The starting design, a 71-residue minibinder, sat across the strands and nearby helices of eukaryotic small ribosomal subunit protein eS1. All structures and binding effects described here were computed, and none was measured.

Target sequence: MAVGKNKRLSKGKKGLKKKTVDPFQRKDWYDIKAPSYFENRNVENSKDFLKGRVIEVSLGDLSNNSENQFRKIRLQVQEISGKNCLTNFHGMDFTTDKLRSMVKKWQSLIEAFVDVKTTDGYLIRVFTIAFTQKRKNQVRKTTYATSAQIRAIRKKMFEIIQKEASTSDLKELVQKFVAEVIGTDITKSCQGIYPLQHAHVRKVKILKAPRFDLGKLLELHGESGEDKGTKVVVGKEFKEPKILASV

Starting binder sequence: HSPDGHLSRAAYLKALDVFLQGDPAEPEPVRALMAELRREGITERAARRIERAYRAFDGHEVHRALNRLAQ

In silico complex, binder last:
């Protein structure tokens, strides 16, 4: 009783998908990837050469959290690796709707900007905003800080941003911006001056970037960094280990 | 009653957006705004107060000056 078995001896390894696609497809389409510290790295695909291009994407999309839709992240394509365009942080902003929603009559609007240098050599401009808070038992309509209080609050904003930036590289600082660490610290530190609400970093600009370092970019993208076994442009370390152990 | 004039709601919101999105390194949006506000018929005193606050990047003064004209 021989039963003909339709057996397809297909030991074809489905795990061995061809990474190479049609060369025309490679030239036509690229996947734009956010740095690995974002939960959703898939930004978009594009048909054109992309080096140096700046792309704006919602933090809500990058974090898979719709509560972050009000932040826009700018990413700049710095290198192309196979089909992937590797980006780095290039700035961030609030949406206009979010900014308007925070403004109320009869409150002080307090803003500052600070130019700071990260440990990895970025010069950035950080913009903060905050508003005075009406107390729960307040019968008075106006909630204005004095000029002296506003100056003290701006000084706190400056000190907080200087401290966080001087101890962080750009990656760490972006994570602090996204986590609202700085806005929370501003609120807490200014409680004794004037209670605040809606304290945020509303905008960040890159004023000057350090010399491009492919190794650092690949590190931001995880395993992509292990894939460049061909040639490395030798970067010169300019970090001066200047330790004056003066105590 | 504002003797310095009155801003339409559209002009007020545009002026507010110019500040909220502002960057002190970019003076042209403020220059363009001030031309529009002067065409709205506010007094030169009010225009100078507003322009000074924008140039100083002083949100408290910008907010107060605009609110005075939006009564």
């Amino acid at each position: 009783m021989a039963v003909g078995k339709n057996k397809r001896l297909s030991k074809g390894k489905k795990g061995l998908k061809k990474k190479t696609v049609d060369p025309f497809q490679r030239k036509d389409w690229y996947d734009i990837k956010a740095p690995s510290y974002f939960e959703n790295r898939n930004v978009e695909n594009s048909k054109d050469f992309l080096k140096g291009r700046v792309i704006e994407v919602s933090l809500g999309d990058l974090s898979n959290n719709s509560e972050n839709q009000f932040r826009k992240i700018r990413l700049q394509v710095q290198e192309i690796s196979g089909k992937n365009c590797l980006t780095n942080f290039h700035g961030m902003d609030f949406t206009t709707d979010k900014l308007r929603s925070m403004v109320k009559k009869w409150q002080s609007l307090i803003e500052a900007f600070v130019d700071v240098k990260t440990t990895d050599g970025y010069l950035i401009r950080v913009f903060t905003i905050a508003f005075t808070q009406k107390r729960k038992n307040q019968v008075r309509k106006t909630t204005y800080a004095t000029s002296a209080q506003i100056r003290a609050i701006r000084k706190k904003m400056f000190e907080i941003i200087q401290k966080e930036a001087s101890t962080s590289d750009l990656k760490e600082l972006v994570q602090k911006f996204v986590a609202e660490v700085i806005g929370t610290d501003i609120t807490k530190s200014c409680q004794g001056i004037y209670p605040l609400q809606h304290a945020h970093v509303r905008k960040v600009k890159i004023l000057k970037a350090p010399r491009f370092d492919l190794g650092k970019l690949l590190e931001l993208h995880g395993e992509s960094g292990e894939d460049k076994g061909t040639k490395v442009v030798v970067g010169k370390e300019f970090k001066e280990p200047k330790i004056l152990a003066s105590v | 009653h504002s003797p310095d004039g009155h801003l339409s709601r559209a002009a007020y919101l545009k002026a507010l957006d110019v500040f909220l999105q502002g960057d002190p390194a970019e003076p042209e949006p403020v220059r363009a705004l001030m031309a529009e506000l002067r065409r709205e018929g506010i007094t030169e005193r009010a225009a100078r107060r507003i322009e000074r606050a924008y140039r100083a990047f002083d949100g408290h003064e910008v907010h107060r000056a605009l609110n005075r004209l939006a009564q």

Helix 1 of the binder lay along target T96, L99, R100 and V103, with binder L20 against the hydrophobic side chains and D17 salt-bridged to the arginine. In the next loop, binder D23 paired with target R125 and K205, while P24 rested on target F113 and F127. Further along, binder F57 met the same aromatic patch, and H60 in helix 4 made a backbone-to-backbone hydrogen bond with target L109. Each mutant was built on the best design so far, called the template, and compared with it.

## Q21Y in helix 1

Q21Y ranked worse than the starting design, which remained the template. The glutamine had hydrogen-bonded to target T96 and leaned on L99. Tyrosine did the same and also reached target D93, F94 and K203, but binder L16 left target V103 and H63 lost its hydrogen bond to target Q107. Accommodating the ring may have disturbed the fit elsewhere.

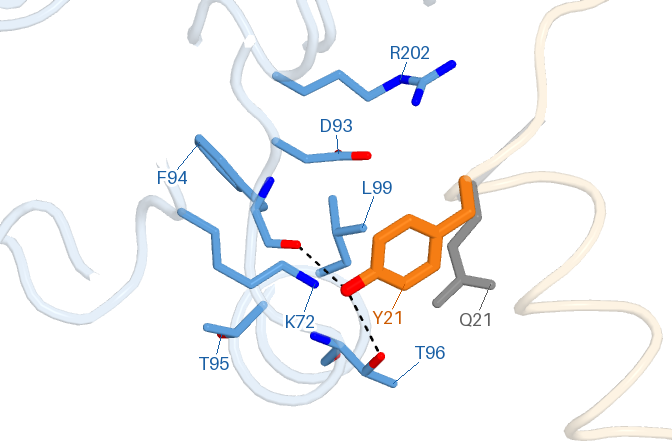
Q21Y is shown near target D93, F94, T96 and L99, with the old side chain gray, the new one orange and target residues blue. In every panel, a dashed line is a polar contact in that particular model; the discussion ignores those that don't recur across predictions.

## F57L in the loop before helix 4

F57L was predicted to be beneficial and became the template. Phenylalanine had spread across target E111, F113 and F127. Leucine kept only F113 of these, and its backbone hydrogen-bonded to target R154, which gave up its salt bridge with binder D58. A smaller side chain perhaps let the loop settle more comfortably.

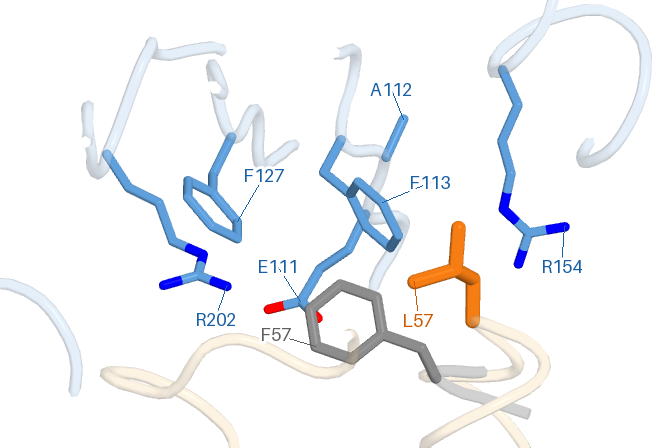
F57L is shown beside target E111, F113, F127 and R154.

## L20I in helix 1

L20I was neutral in the prediction, so leucine stayed. Isoleucine preserved the contacts with target L99 and V103 and the backbone hydrogen bond to R202, and also touched R100. An equally sized hydrophobic side chain apparently served about as well.

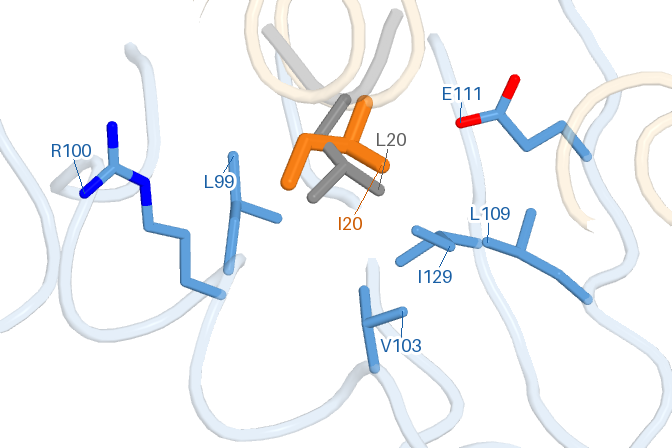
L20I appears among target L99, R100 and V103.

## D4E near the N-terminus

D4E ranked about level with the template and was not kept. Neither acid made lasting contact with the target, consistent with a conservative mutation outside the interface.

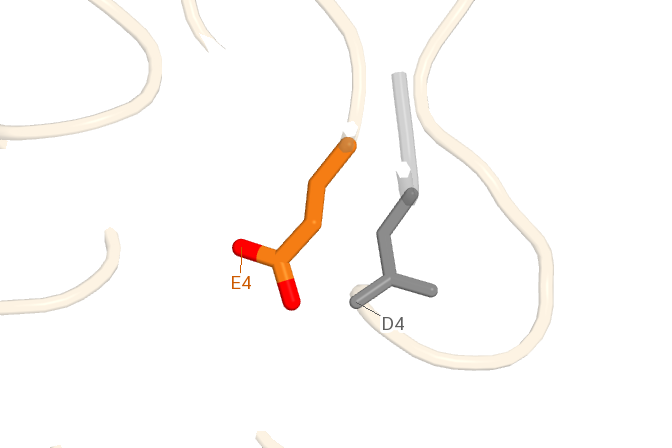
D4E is shown with no target residue near enough to draw.

## L20V in helix 1

L20V came out behind in the prediction and was dropped. Valine still met target L99 and picked up I129, but lost leucine's contact with V103. Being a carbon smaller, it probably covered this hydrophobic patch less completely.

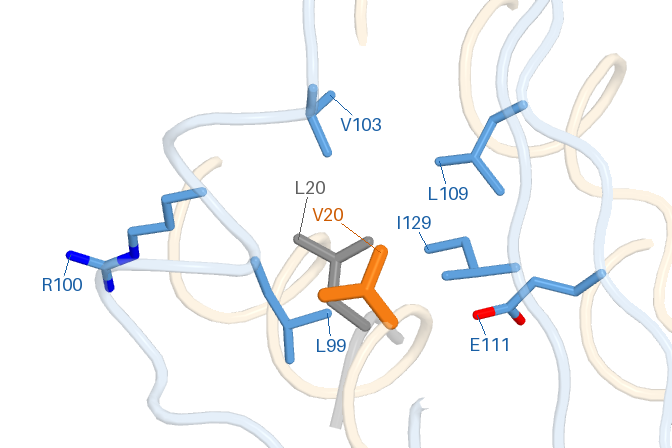
L20V is drawn with target L99, V103 and I129.

## A25P in the loop after helix 1

A25P brought a large predicted loss, leaving the template unchanged. Alanine had rested on target F113, whereas proline had no stable partner. Binder L20 also came away from target V103, and Q21 from target F94 and L99. Proline restricts the backbone, and placing one directly after binder P24 may have reshaped the loop and shifted the adjoining helix.

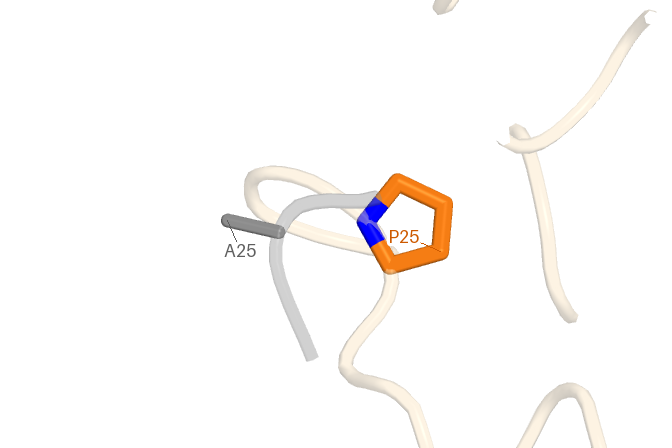
A25P is shown with the old binder overlaid on the new pose and no target residue close enough to draw.

## E36I in helix 2

E36I was superior by the score and joined F57L in the template. Neither residue touched the target consistently. Elsewhere, binder L57 gained contact with target E111 and H60 settled against target S108, while binder P24 and A25 left the aromatic patch. These mixed changes did not explain the gain.

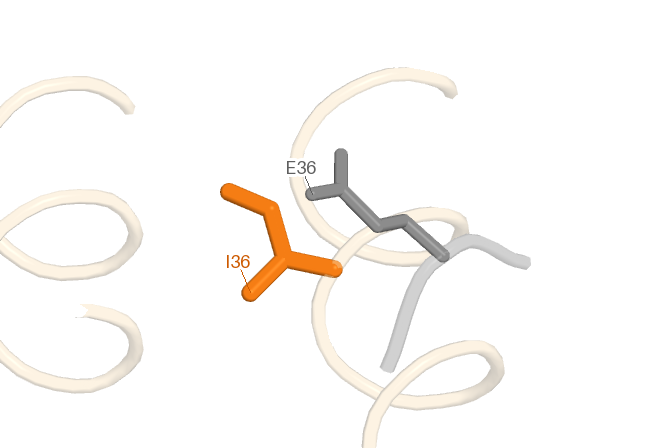
E36I appears without target residues, none being close enough to draw.

## F19W in helix 1

The prediction put F19W behind the template, so phenylalanine was retained. Both rings lay against target L109, and the larger one found no new partner. Binder P24 returned to the aromatic patch, but Q21 lost a backbone hydrogen bond to target R202 and H60 no longer nestled against target S108. The added bulk may have nudged the binder out of position.

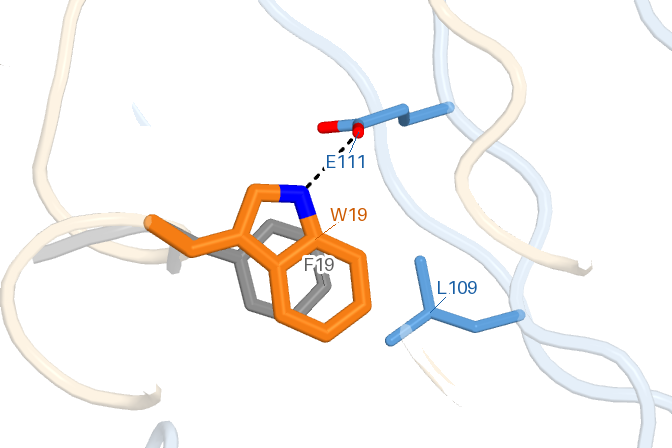
F19W is shown next to target L109 and E111.

## L20F in helix 1

L20F ranked far worse and was discarded. The ring kept leucine's contacts with target L99 and V103 and extended to L109 and I129, while neighboring binder Q21 lost its backbone hydrogen bond to target R202. Although it touched more of the target, phenylalanine was probably too bulky or rigid for the space.

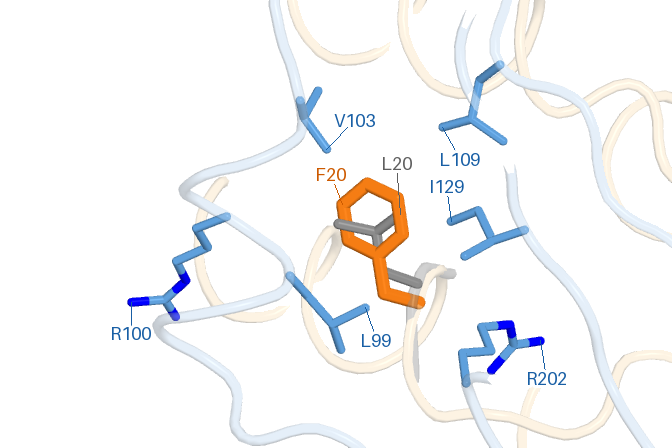
L20F is drawn among target L99, V103, L109 and I129.

## L57T in the loop before helix 4

L57T gave a predicted gain and was carried forward with E36I. Leucine had by now been touching target E111, A112 and F113. Threonine released F113, which was taken up by binder P24 and A25, and binder R64 reached target Y144. A small polar residue may have suited the charged surroundings while leaving room for the other loop.

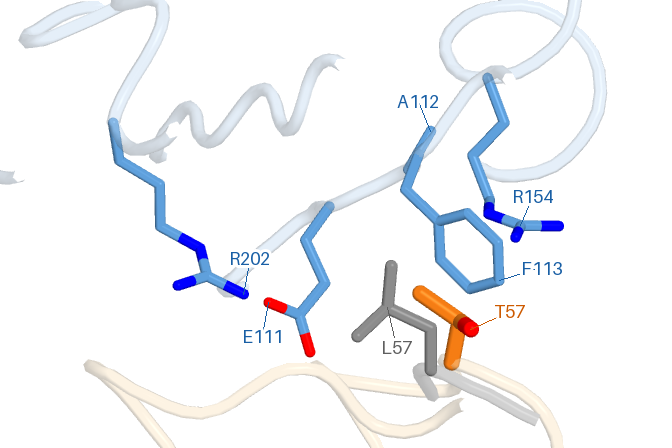
L57T is shown beside target E111, A112 and F113.

## D17Q in helix 1

D17Q was predicted to be deleterious and was not adopted. Uncharged glutamine lay against target T96 in place of aspartate's salt bridge to R100. Binder L13 also lost touch with that arginine, and Q21 lost its backbone hydrogen bond to target R202. Either the missing charge or the longer side chain could have been responsible.

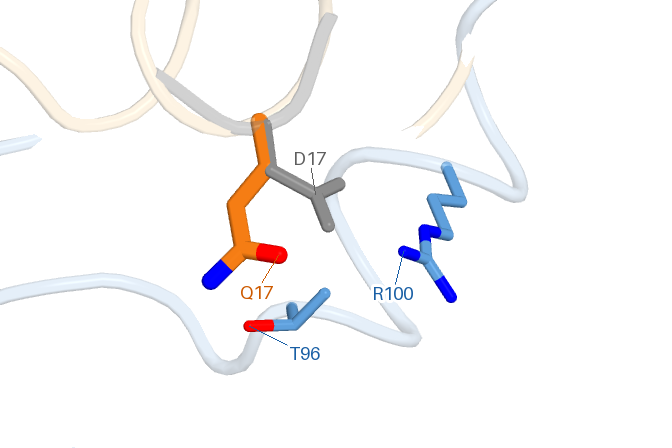
D17Q appears with target T96 and R100.

## L20F alongside T57

On the template carrying T57, L20F was again far inferior by the score and was set aside. The ring once more added target L109 and I129 to leucine's contacts, while binder Q21 lost hydrogen bonds to target T96 and R202 and gained one to F94. The repeat suggested a local problem of fit, whether binder position 57 held leucine or threonine.

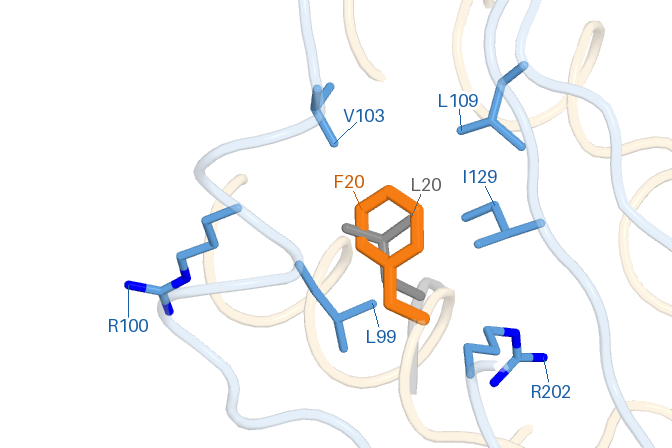
L20F is shown near target L99, V103, L109, I129 and R202.

## L13F in helix 1

L13F made no clear difference to the ranking, and the template kept its leucine. Both side chains rested against target R100. Arginine can accommodate aliphatic or aromatic neighbors, which may explain the tolerance.

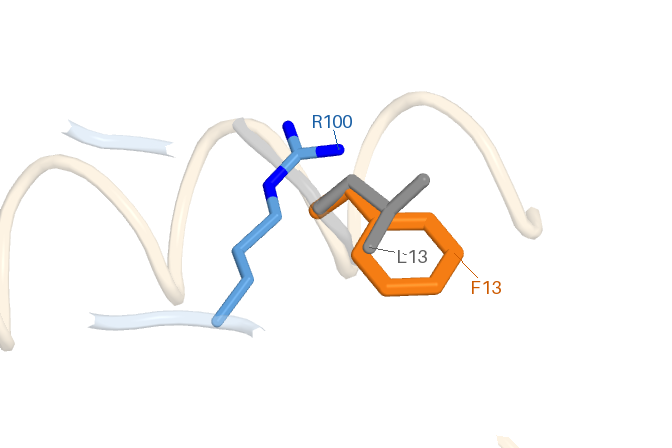
L13F is drawn beside target R100.

## H60Y in helix 4

A predicted loss followed H60Y, so histidine stayed. Tyrosine maintained the packing against target S108, Y144 and I150 and the backbone pairing with L109, but lacked histidine's hydrogen bond to S108. Binder R64 also parted from target Y144. The smaller ring seemed better placed to combine packing with a polar contact.

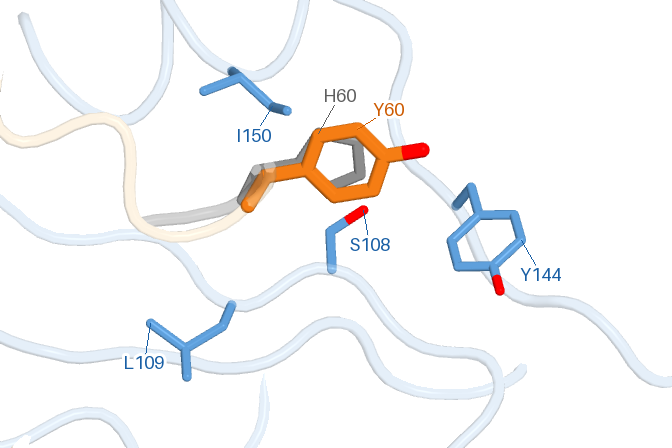
H60Y appears among target S108, L109, Y144 and I150.

## T57D in the loop before helix 4

T57D was predicted to be neutral and was not carried forward. Where threonine had touched target E111 and A112, aspartate formed a salt bridge with R154 and a hydrogen bond to the backbone of F113. It also put a negative charge beside target E111, and that repulsion may have offset the new attractions.

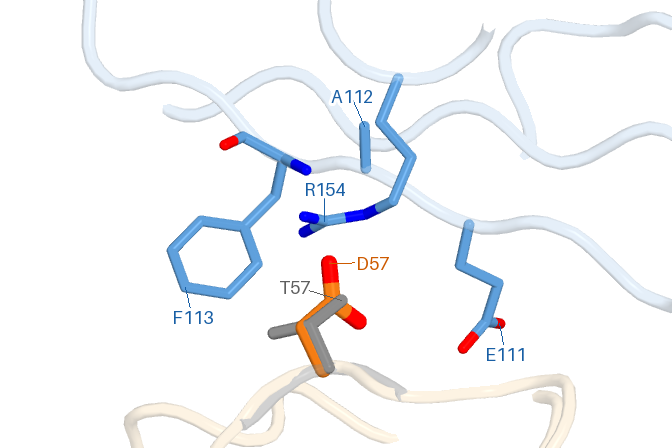
T57D is shown with target E111, A112, F113 and R154.

## G59F in helix 4

G59F ranked worse, and the template stood. Glycine had only grazed target L109 and E111. Phenylalanine pressed against E111, which lost its contact with binder T57. Despite new contacts elsewhere, including a salt bridge from binder E26 to target R125, the ring may have crowded a spot where the helix approached the target closely.

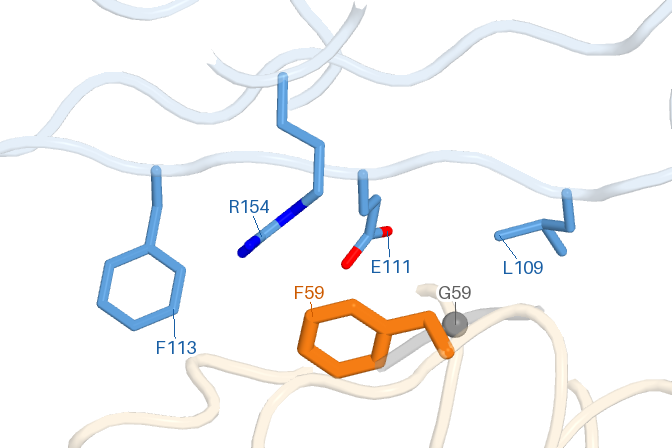
G59F is drawn near target L109, E111, F113 and R154.

## D17E in helix 1

D17E was inferior by the score, so aspartate remained. Glutamate preserved the salt bridge to target R100, yet otherwise resembled glutamine: it touched target T96, binder L13 left target R100, and binder Q21 lost its backbone hydrogen bond to target R202. Together, the two mutants suggested that length mattered here even when charge was conserved.

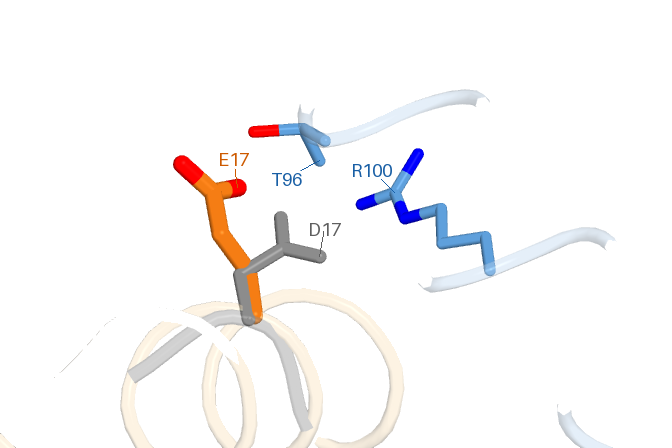
D17E is shown beside target T96 and R100.

## P24D in the loop after helix 1

P24D came out far behind in the prediction and was not kept. Aspartate touched target F113 as proline had, but brought its negative charge close to E111, and binder Q21 lost its backbone hydrogen bond to target R202. Repulsion, a poorer match to the aromatic surface and a more flexible loop could all have contributed.

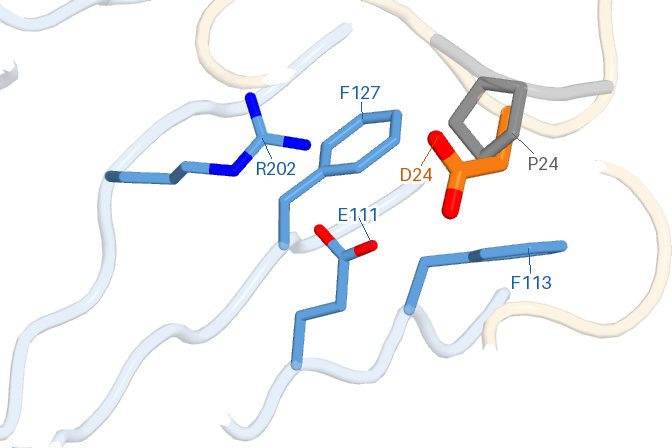
P24D appears with target E111, F113, F127 and R202.

## The final design and what the target favors

The best design overall was the L57T mutant, which differed from the start by E36I and F57T, the latter reached by way of leucine. It ranked far better than the starting design, and its interface was predicted with confidence.

Final binder sequence: HSPDGHLSRAAYLKALDVFLQGDPAEPEPVRALMAILRREGITERAARRIERAYRATDGHEVHRALNRLAQ

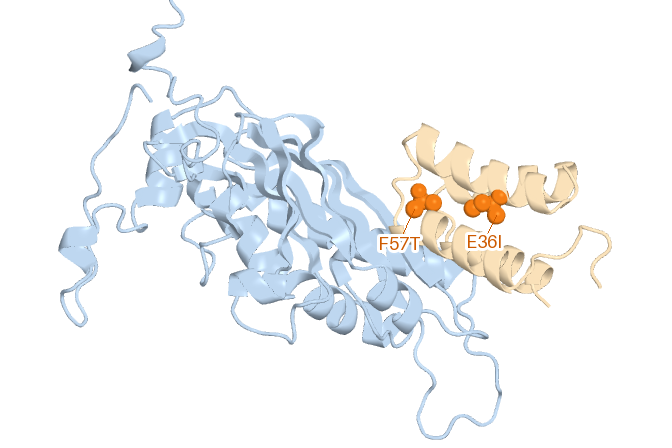
The final complex is shown with the target pale blue, the binder pale orange and side chains that differ from the start as orange spheres.

The predictions favor a binder whose first helix places a medium-sized aliphatic residue, leucine or isoleucine, at position 20 against target L99 and V103. Beside it they prefer aspartate at 17 for target R100 and glutamine at 21 for target T96, while position 13 accepts leucine or phenylalanine. In the modelled complex, the backbone of binder residues 20 to 22 hydrogen-bonds to target R202, and binder P24 and A25 cover target F113. Binder D23 pairs with target R125 and K205, and E26 with target K205, although neither acid was varied.

Around helix 4, the predictions favor a small polar residue at binder position 57, glycine over phenylalanine at 59, and histidine at 60 to hydrogen-bond with target S108. Isoleucine at binder position 36 is also preferred, for reasons the contacts leave unclear. The changes to avoid, by the same predictions, are bulkier aromatic residues at binder positions 19, 20, 21, 59 and 60, valine at 20, a longer side chain at 17, aspartate at 24 and proline at 25.